# Antibody Fv design against an Erysipelotrichia YhbY family RNA-binding protein

Target sequence: MLSNKDRQELFALSNKLKIRYIIGKDNLSAKVFEMLDKALTANELIKVSINKHAEGEVEFFAKSISEKLGCFLIKIVGRTIVLYRQSPKRKVK

Starting heavy (HC) and light (LC) chains, each numbered sequentially: VH: QVQLVQSGAEVKETGESLNISCKVSGNNSTEHPISWVRQMPGNGLEWMGRIGFDFGVTNYRPSFQGHVTISADKSTSTAYLQWRSLKASDTAMYYCAREGVDEGKIPNLLLGFDIWGQGTMVTVSS VL: EIVMTQSPLTLPVTPGAPASISCRSSQSLLLSNGNSYLDWYLQKPGQSPQLLIYLASNRLSGVPDRFSGSGSGTDFTLKISRVEAEDVGVYYCMQSLEGYDFGQGTRLEIK

A model of the two together, with the target as the first chain:
């Protein structure tokens, strides 16, 4: 369960992230889900950008990814999605 | 609470157009994608494609791309499966089904097809 | 497309006996989150399909506890601890990782 305060803190932390994952014409393939799932396990907090070649609105991708992978949608900024999932394999920051 | 009610059985001839419907009722009825599933006589289940109500984004099984059109009308909470020109091989039972969400999980997690329509039998004679 | 292969295709069972249905996928359905994206459905004679098990092992609310799912990755099993007359029908596995692909079905019969 994430409070609004937790979400605000995670969004602030997301502004320091240097790596951004990109979804393009492959849309939400098994490879994309595997990539994002591994990224969440390794990093807990990630940014995902939806480029022009992807079919659909950013909100569609955000909902689809969060519900498929069981992660929290923290924020949508333009065409960038901030996602969070606690990982037992990641050292606490 | 959520129900999927499909349009009635159809008897058609080769070359005719057809539009069958799936109306979703209940709370938050348009928050879940609707899929169409074909079952040819004596055969198993075959996913055809799906559509979301919010943005009209469709995903087709490649073998059905260009052969049927899946559409939706959010204002009536209704999904549609359409043929421009029916073939005898289109004779089948057609189901609509929604993807559920396990709201007991945090964050929410997709279920499979937890609610199905009653089916629409389409018979196409040559 | 992910090929889903079920065995057996026809399963005659004495009432009260256990039943086991196997499903194999042509590629892994497991993600690092620990979920395998595999569902089980039952289609009773003359009825629409109904969901029994999702994510390999989770029983949908209202499904009797004699049904259980197990397996991970590419190999999955549906078990019925004691078959009842109402369990007659065709059982399908389905992958939900990328699009949806059903197995060919297993017809369970009372002998």
């Amino acid at each position: 369960m994430l409070s609004n305060k937790d979400r605000q803190e995670l969004f602030a932390l997301s502004n320091k992230l240097k790596i951004r994952y990109i979804i393009g014409k492959d849309n939400l393939s098994a490879k994309v889900f595997e990539m994002l799932d591994k990224a969440l396990t390794a990093n807990e907090l990630i940014k995902v950008s939806i480029n022009k070649h992807a079919e659909g609105e950013v909100e569609f991708f955000a909902k689809s990814i969060s519900e498929k992978l069981g992660c929290f949608l923290i924020k949508i900024v333009g065409r960038t999605i901030v996602l969070y999932r606690q990982s037992p394999k990641r050292k606490v920051k | 609470q959520v129900q999927l009610v499909q349009s009635g059985a159809e008897v058609k001839e080769t070359g005719e157009s057809l539009n069958i419907s799936c109306k979703v009722s209940g709370n938050n009825s348009t928050e879940h994608p609707i899929s169409w599933v074909r079952q040819m006589p004596g055969n198993g289940l075959e996913w055809m494609g799906r559509i979301g109500f919010d943005f009209g984004v469709t995903n087709y099984r490649p073998s059905f791309q260009g052969h049927v059109t899946i559409s939706a009308d959010k204002s009536t909470s209704t999904a549609y499966l359409q043929w421009r020109s029916l073939k005898a091989s289109d004779t089948a039972m057609y189901y609509c089904a929604r993807e559920g969400v396990d709201e007991g999980k945090i964050p929410n997690l997709l279920l499979g097809f937890d609610i199905w329509g009653q089916g629409t039998m389409v018979t196409v004679s040559s | 497309e992910i090929v889903m292969t079920q065995s057996p295709l026809t399963l005659p069972v004495t009432p009260g006996a256990p039943a086991s249905i196997s499903c194999r996928s042509s590629q892994s359905l497991l993600l690092s989150n620990g979920n395998s994206y595999l569902d089980w459905y039952l289609q009773k004679p003359g009825q629409s399909p109904q969901l029994l098990i999702y994510l390999a092992s989770n029983r949908l609310s209202g499904v009797p506890d004699r049904f259980s799912g197990s397996g991970s990755g590419t190999d999955f099993t549906l078990k019925i601890s004691r078959v009842e007359a109402e369990d007659v029908g065709v059982y399908y596995c389905m992958q939900s990782l990328e699009g949806y692909d059903f197995g060919q079905g297993t017809r369970l019969e009372i002998k």

All structures and binding effects here are model predictions, and experiments might show otherwise.

## Round 1

LC L31H with LC S32M was predicted to weaken binding sharply, leaving no reliable pose. In CDR-L1, L31 had packed against target E34 and D37, while S32 hydrogen-bonded to target D37 and T41. Methionine lacks serine's hydroxyl and histidine is more polar than leucine, so either could have disturbed this helix contact.

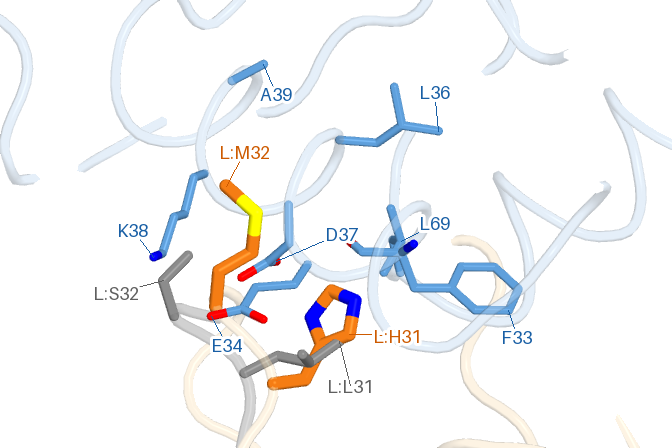
LC L31H and S32M overlaid on the incumbent's pose near target E34 and D37, with old side chains gray, new ones orange and the target blue. Each close-up shows one of several predicted models, with close polar atoms joined by dashes; the text counts only contacts that most of the models share.

## Round 2

Pairing HC P107L with LC S32R greatly weakened predicted binding, and the complex could not be placed with confidence. P107, in CDR-H3, had rested on target G70, C71 and F72. Leucine may have loosened that loop, while arginine, despite complementing the charge of target D37, may have been too long for serine's site.

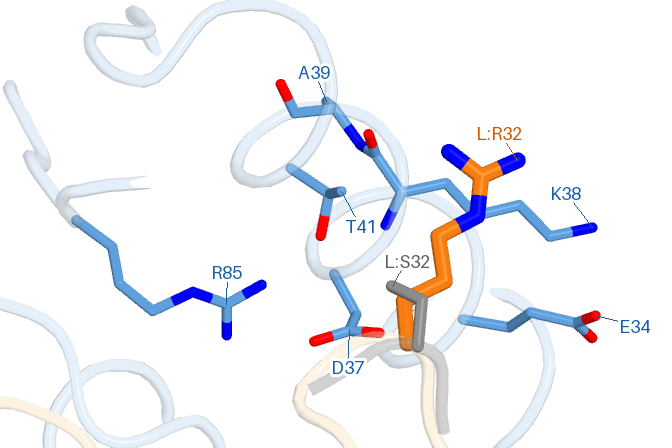
LC S32R overlaid on the incumbent's pose beside target D37 and T41.

## Round 3

HC P107V and LC L97I were predicted to weaken binding severely. No dependable pose remained to show the fate of P107's contacts or of L97's packing on target A30 from CDR-L3. A second failure involving P107 suggested that its rigid ring mattered, though neither round isolated it.

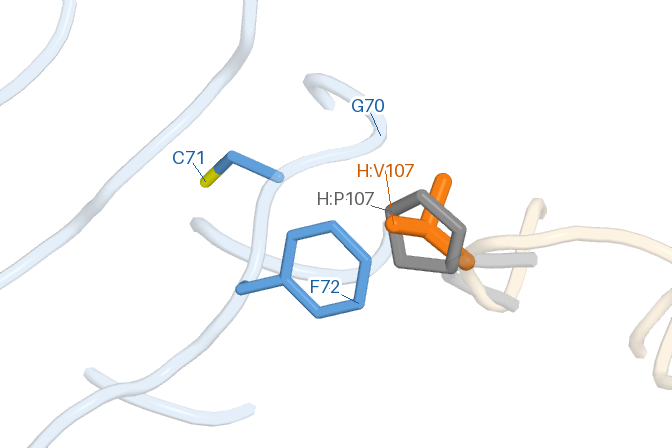
HC P107V beside target G70, C71 and F72.

## Round 4

HC I106K with LC E98D was predicted to strengthen binding and became the incumbent. In CDR-H3, K106 kept isoleucine's contact with target M1 but lost target F72. In CDR-L3, the shorter D98 still packed on target A30, giving up the hydrogen bond to its backbone and the contact with target S29. LC N33 also stopped packing on target D37. These losses did not explain the gain.

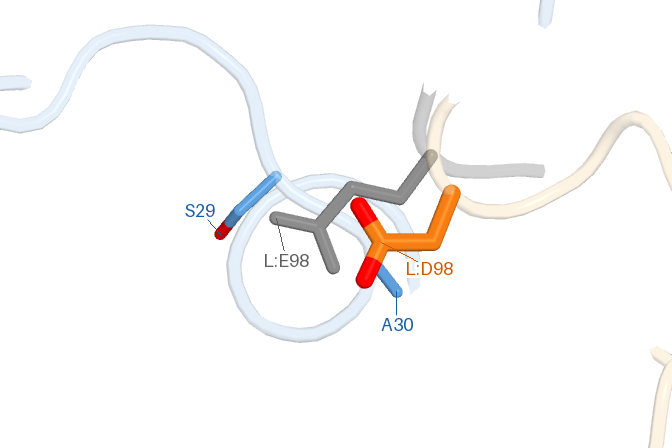
LC E98D near target S29 and A30.

## Round 5

Predicted binding weakened drastically with HC V57W and LC S32K, and no trustworthy pose emerged. V57, in CDR-H2, had packed on target F60, where tryptophan may have been too bulky. Lysine, like methionine and arginine before it, probably could not reproduce serine's short-range hydrogen bonds.

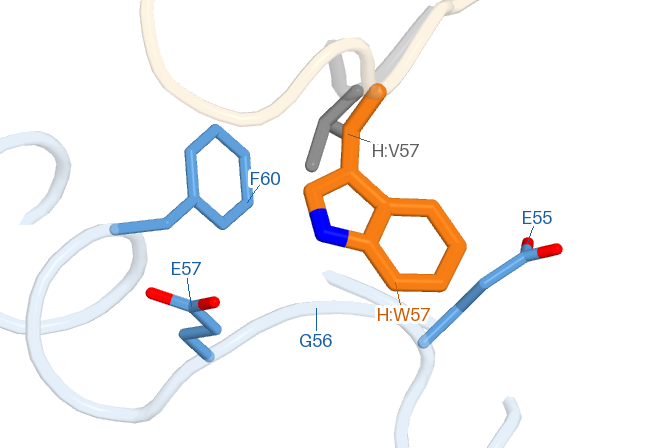
HC V57W overlaid on the incumbent's pose near target E57 and F60.

## Round 6

HC F55Y plus LC Y37V was predicted to weaken binding greatly, leaving the pose unresolved. F55, in CDR-H2, had packed on target E57, E59 and F60. Y37, in CDR-L1, had packed on target K68 and hydrogen-bonded to its backbone. Valine has neither that reach nor a hydroxyl, making it the likelier culprit.

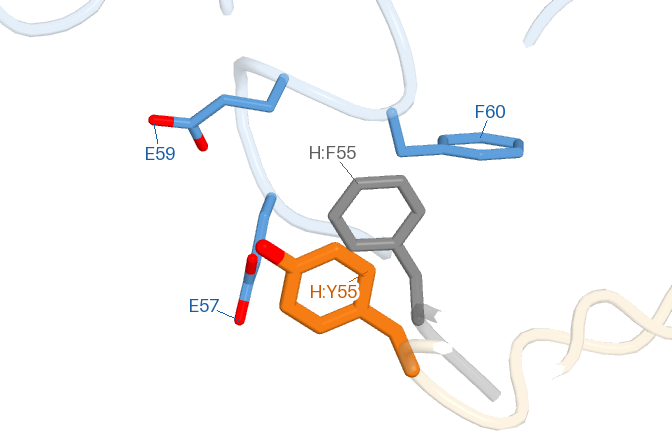
HC F55Y overlaid on the incumbent's pose beside target E57, E59 and F60.

## Round 7

With HC F55L and HC L110F, predicted binding was much weaker and the pose uncertain. L110, in CDR-H3, had packed on target E67 and shared a backbone-to-backbone hydrogen bond with it. A ring there may have fitted the helix poorly, while leucine at HC 55 removed an aromatic face.

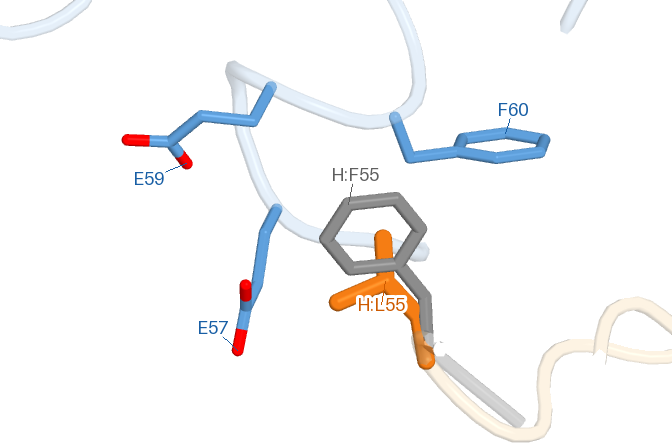
HC F55L overlaid on the incumbent's pose beside target E57, E59 and F60.

## Round 8

The adjacent mutations HC L109I and L110I strengthened predicted binding and were carried forward. L109 had only grazed target E67 through G70, whereas I109 packed on G70. I110 preserved the backbone hydrogen bond and packing with target E67 and added contact with target K68. Branching nearer the backbone plausibly fitted CDR-H3 more closely to the end of this helix.

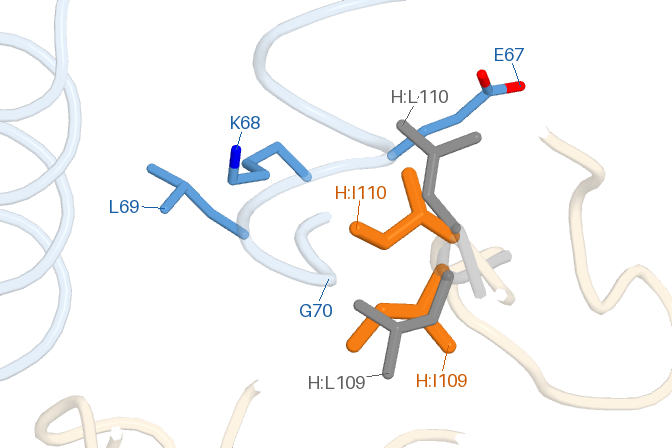
HC L109I and L110I beside target E67, K68, L69 and G70.

## Round 9

HC F55D with HC V57I was predicted to weaken binding. F55 by now only brushed target G56 and E57, and aspartate made similarly faint contact while bringing negative charge toward an acidic loop. I57 packed on target E55 instead of F60, and HC I110 lost its packing on target E67. Charge repulsion or lost packing could have been responsible.

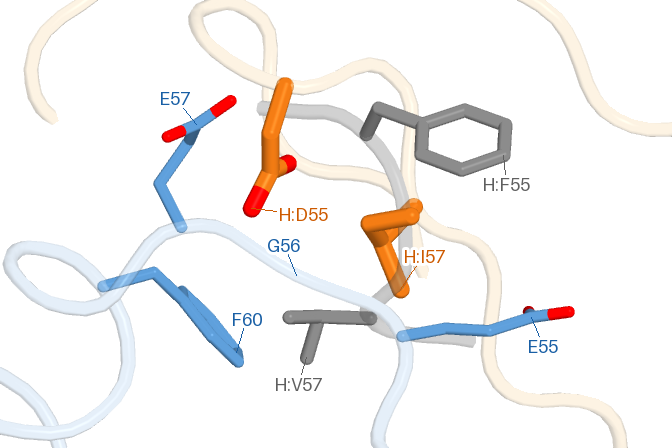
HC F55D and V57I near target E55, G56, E57 and F60.

## Round 10

LC L31S and LC L97S together were predicted to weaken binding heavily, with no credible pose. L31 had packed on target D37, while L97 lay only loosely against target A30, E34 and K68. Two small polar side chains probably left too little surface against the helices.

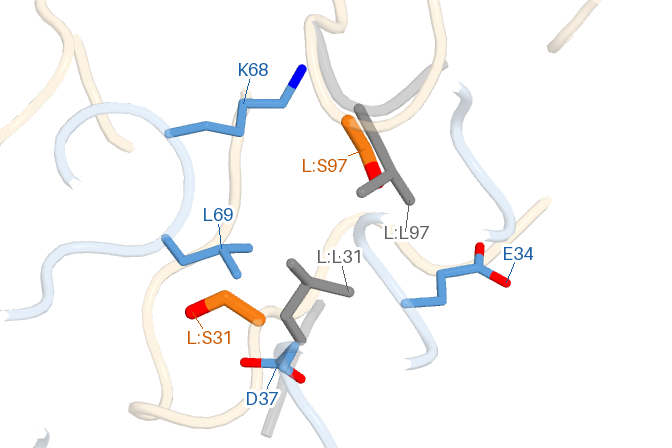
LC L31S and L97S overlaid on the incumbent's pose near target E34, D37 and K68.

## Round 11

HC V101T with LC Y37R produced far weaker predicted binding, in a different pose. V101, in CDR-H3, had packed on target E67, but T101 met target F60. R37 merely skimmed target E59, losing tyrosine's hold on target K68. Both replacements of Y37 had now accompanied large losses, consistent with an anchoring role.

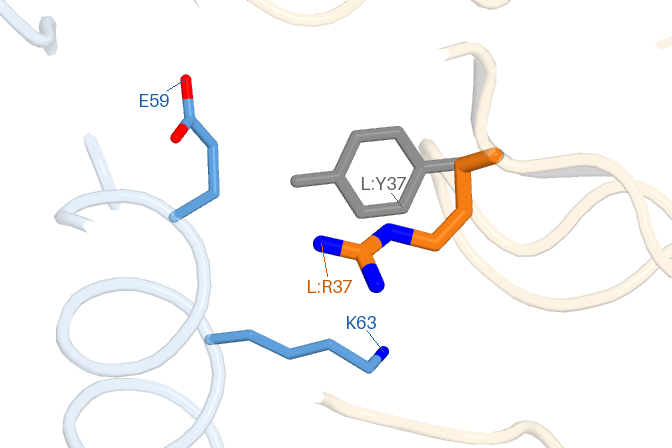
LC Y37R near target E59 and K63, with the old binder overlaid on the new pose.

## Round 12

Combining HC K106R with the reversion HC I109L weakened predicted binding. Arginine lost lysine's packing on target M1 and scarcely reached target F72, while leucine again only grazed the stretch ending at target G70. LC L97 regained packing on target A30, apparently too little to compensate.

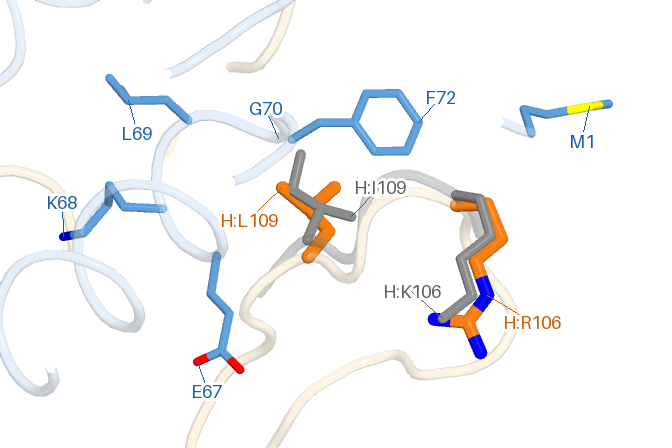
HC K106R and I109L near target M1, E67, G70 and F72.

## Round 13

HC V57L and HC I109V were predicted to weaken binding substantially. L57 kept target F60 and added target E55, but the shorter V109 no longer packed on target G70, and HC I110 lost its packing on target E67. This suggested that HC 109 needed isoleucine's length as well as its branching, although V57L may have contributed.

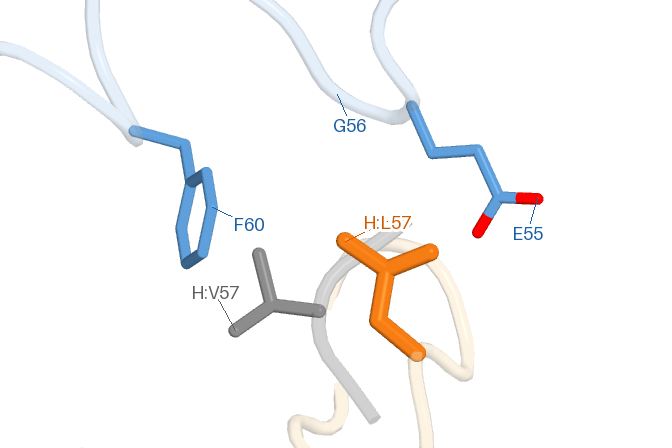
HC V57L beside target E55, G56 and F60.

## Round 14

For HC V101H with HC I110Y, the prediction was a steep weakening of binding. H101 lost valine's packing on target E67, and Y110 kept the backbone hydrogen bond but no longer packed on target E67 or K68. HC I109 lost its packing on target G70, and LC S32 lost part of its hold on target D37 and T41. New contacts with target G56, F60 and A30 did not compensate. As in round 7, a ring seemed ill suited to HC 110.

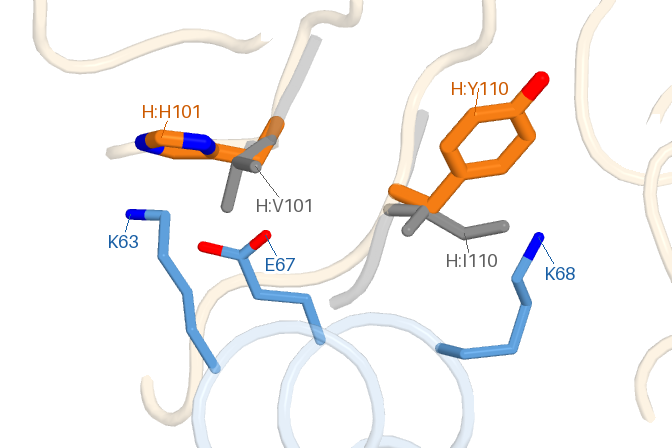
HC V101H and I110Y near target K63, E67 and K68.

## Round 15

HC F55Y with LC L97Y was predicted to strengthen binding and replaced the incumbent. Y55 packed on target E57, which phenylalanine had only brushed. Where leucine had sat loosely, Y97 packed on and hydrogen-bonded to target E34, and its backbone hydrogen-bonded to target K68. Tyrosine's ring and hydroxyl plausibly suited these glutamates. The presence of F55Y here also pointed to LC Y37V as the problem in round 6, though the backgrounds differed.

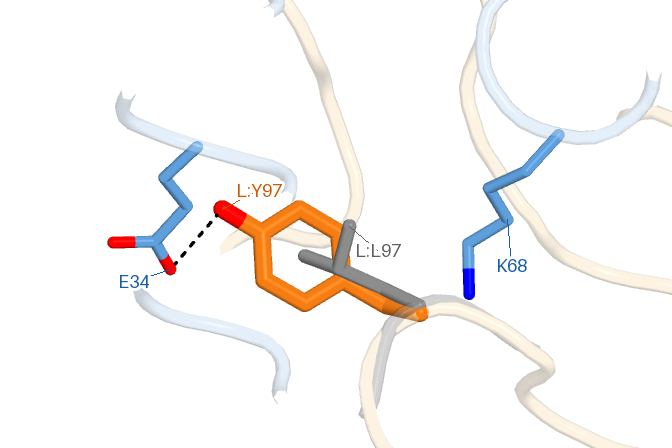
LC L97Y beside target E34 and K68.

## The final design

The round 15 design was the best overall, with a confidently modelled interface and far stronger predicted binding than the start. It carried HC F55Y, I106K, L109I and L110I, and LC L97Y and E98D.

Final sequences: VH: QVQLVQSGAEVKETGESLNISCKVSGNNSTEHPISWVRQMPGNGLEWMGRIGFDYGVTNYRPSFQGHVTISADKSTSTAYLQWRSLKASDTAMYYCAREGVDEGKKPNIILGFDIWGQGTMVTVSS VL: EIVMTQSPLTLPVTPGAPASISCRSSQSLLLSNGNSYLDWYLQKPGQSPQLLIYLASNRLSGVPDRFSGSGSGTDFTLKISRVEAEDVGVYYCMQSYDGYDFGQGTRLEIK

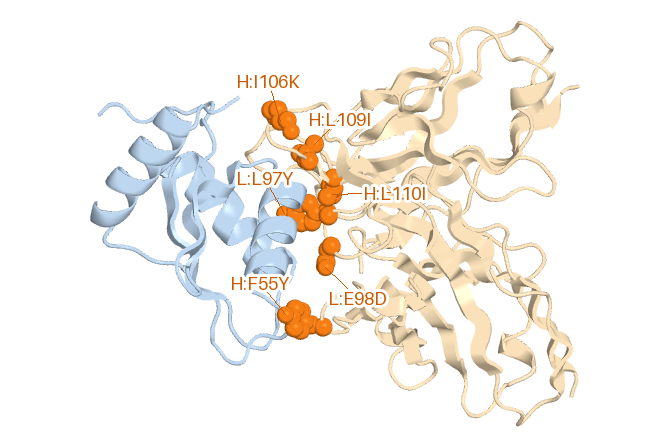
The final complex, with the target pale blue, the binder pale orange and side chains that differ from the start as orange spheres.

## What the predictions favored

Mutations came in pairs, so single-position preferences remained inferences. Along the target helix bearing E34, D37 and T41, the predictions favored leucine at LC 31 for packing, a small hydrogen-bonding serine at LC 32, and tyrosine at LC 97. Target K68 was held by LC Y37 and the backbones of LC S96 and Y97.

From target E67 to F72, they favored compact nonpolar side chains: valine at HC 101, proline at HC 107, and isoleucine at HC 109 and 110. At the edges, the best design placed HC K106 on target M1, HC Y55 on target E57, HC V57 on target F60 and LC D98 on target A30.

They argued against long side chains at LC 32, rings at HC 110, added bulk at HC 57, acid at HC 55, and replacing HC P107, LC L31 or LC Y37. Despite the target's many charged residues, close packing and well-placed hydrogen bonds appeared to matter more than adding opposite charges.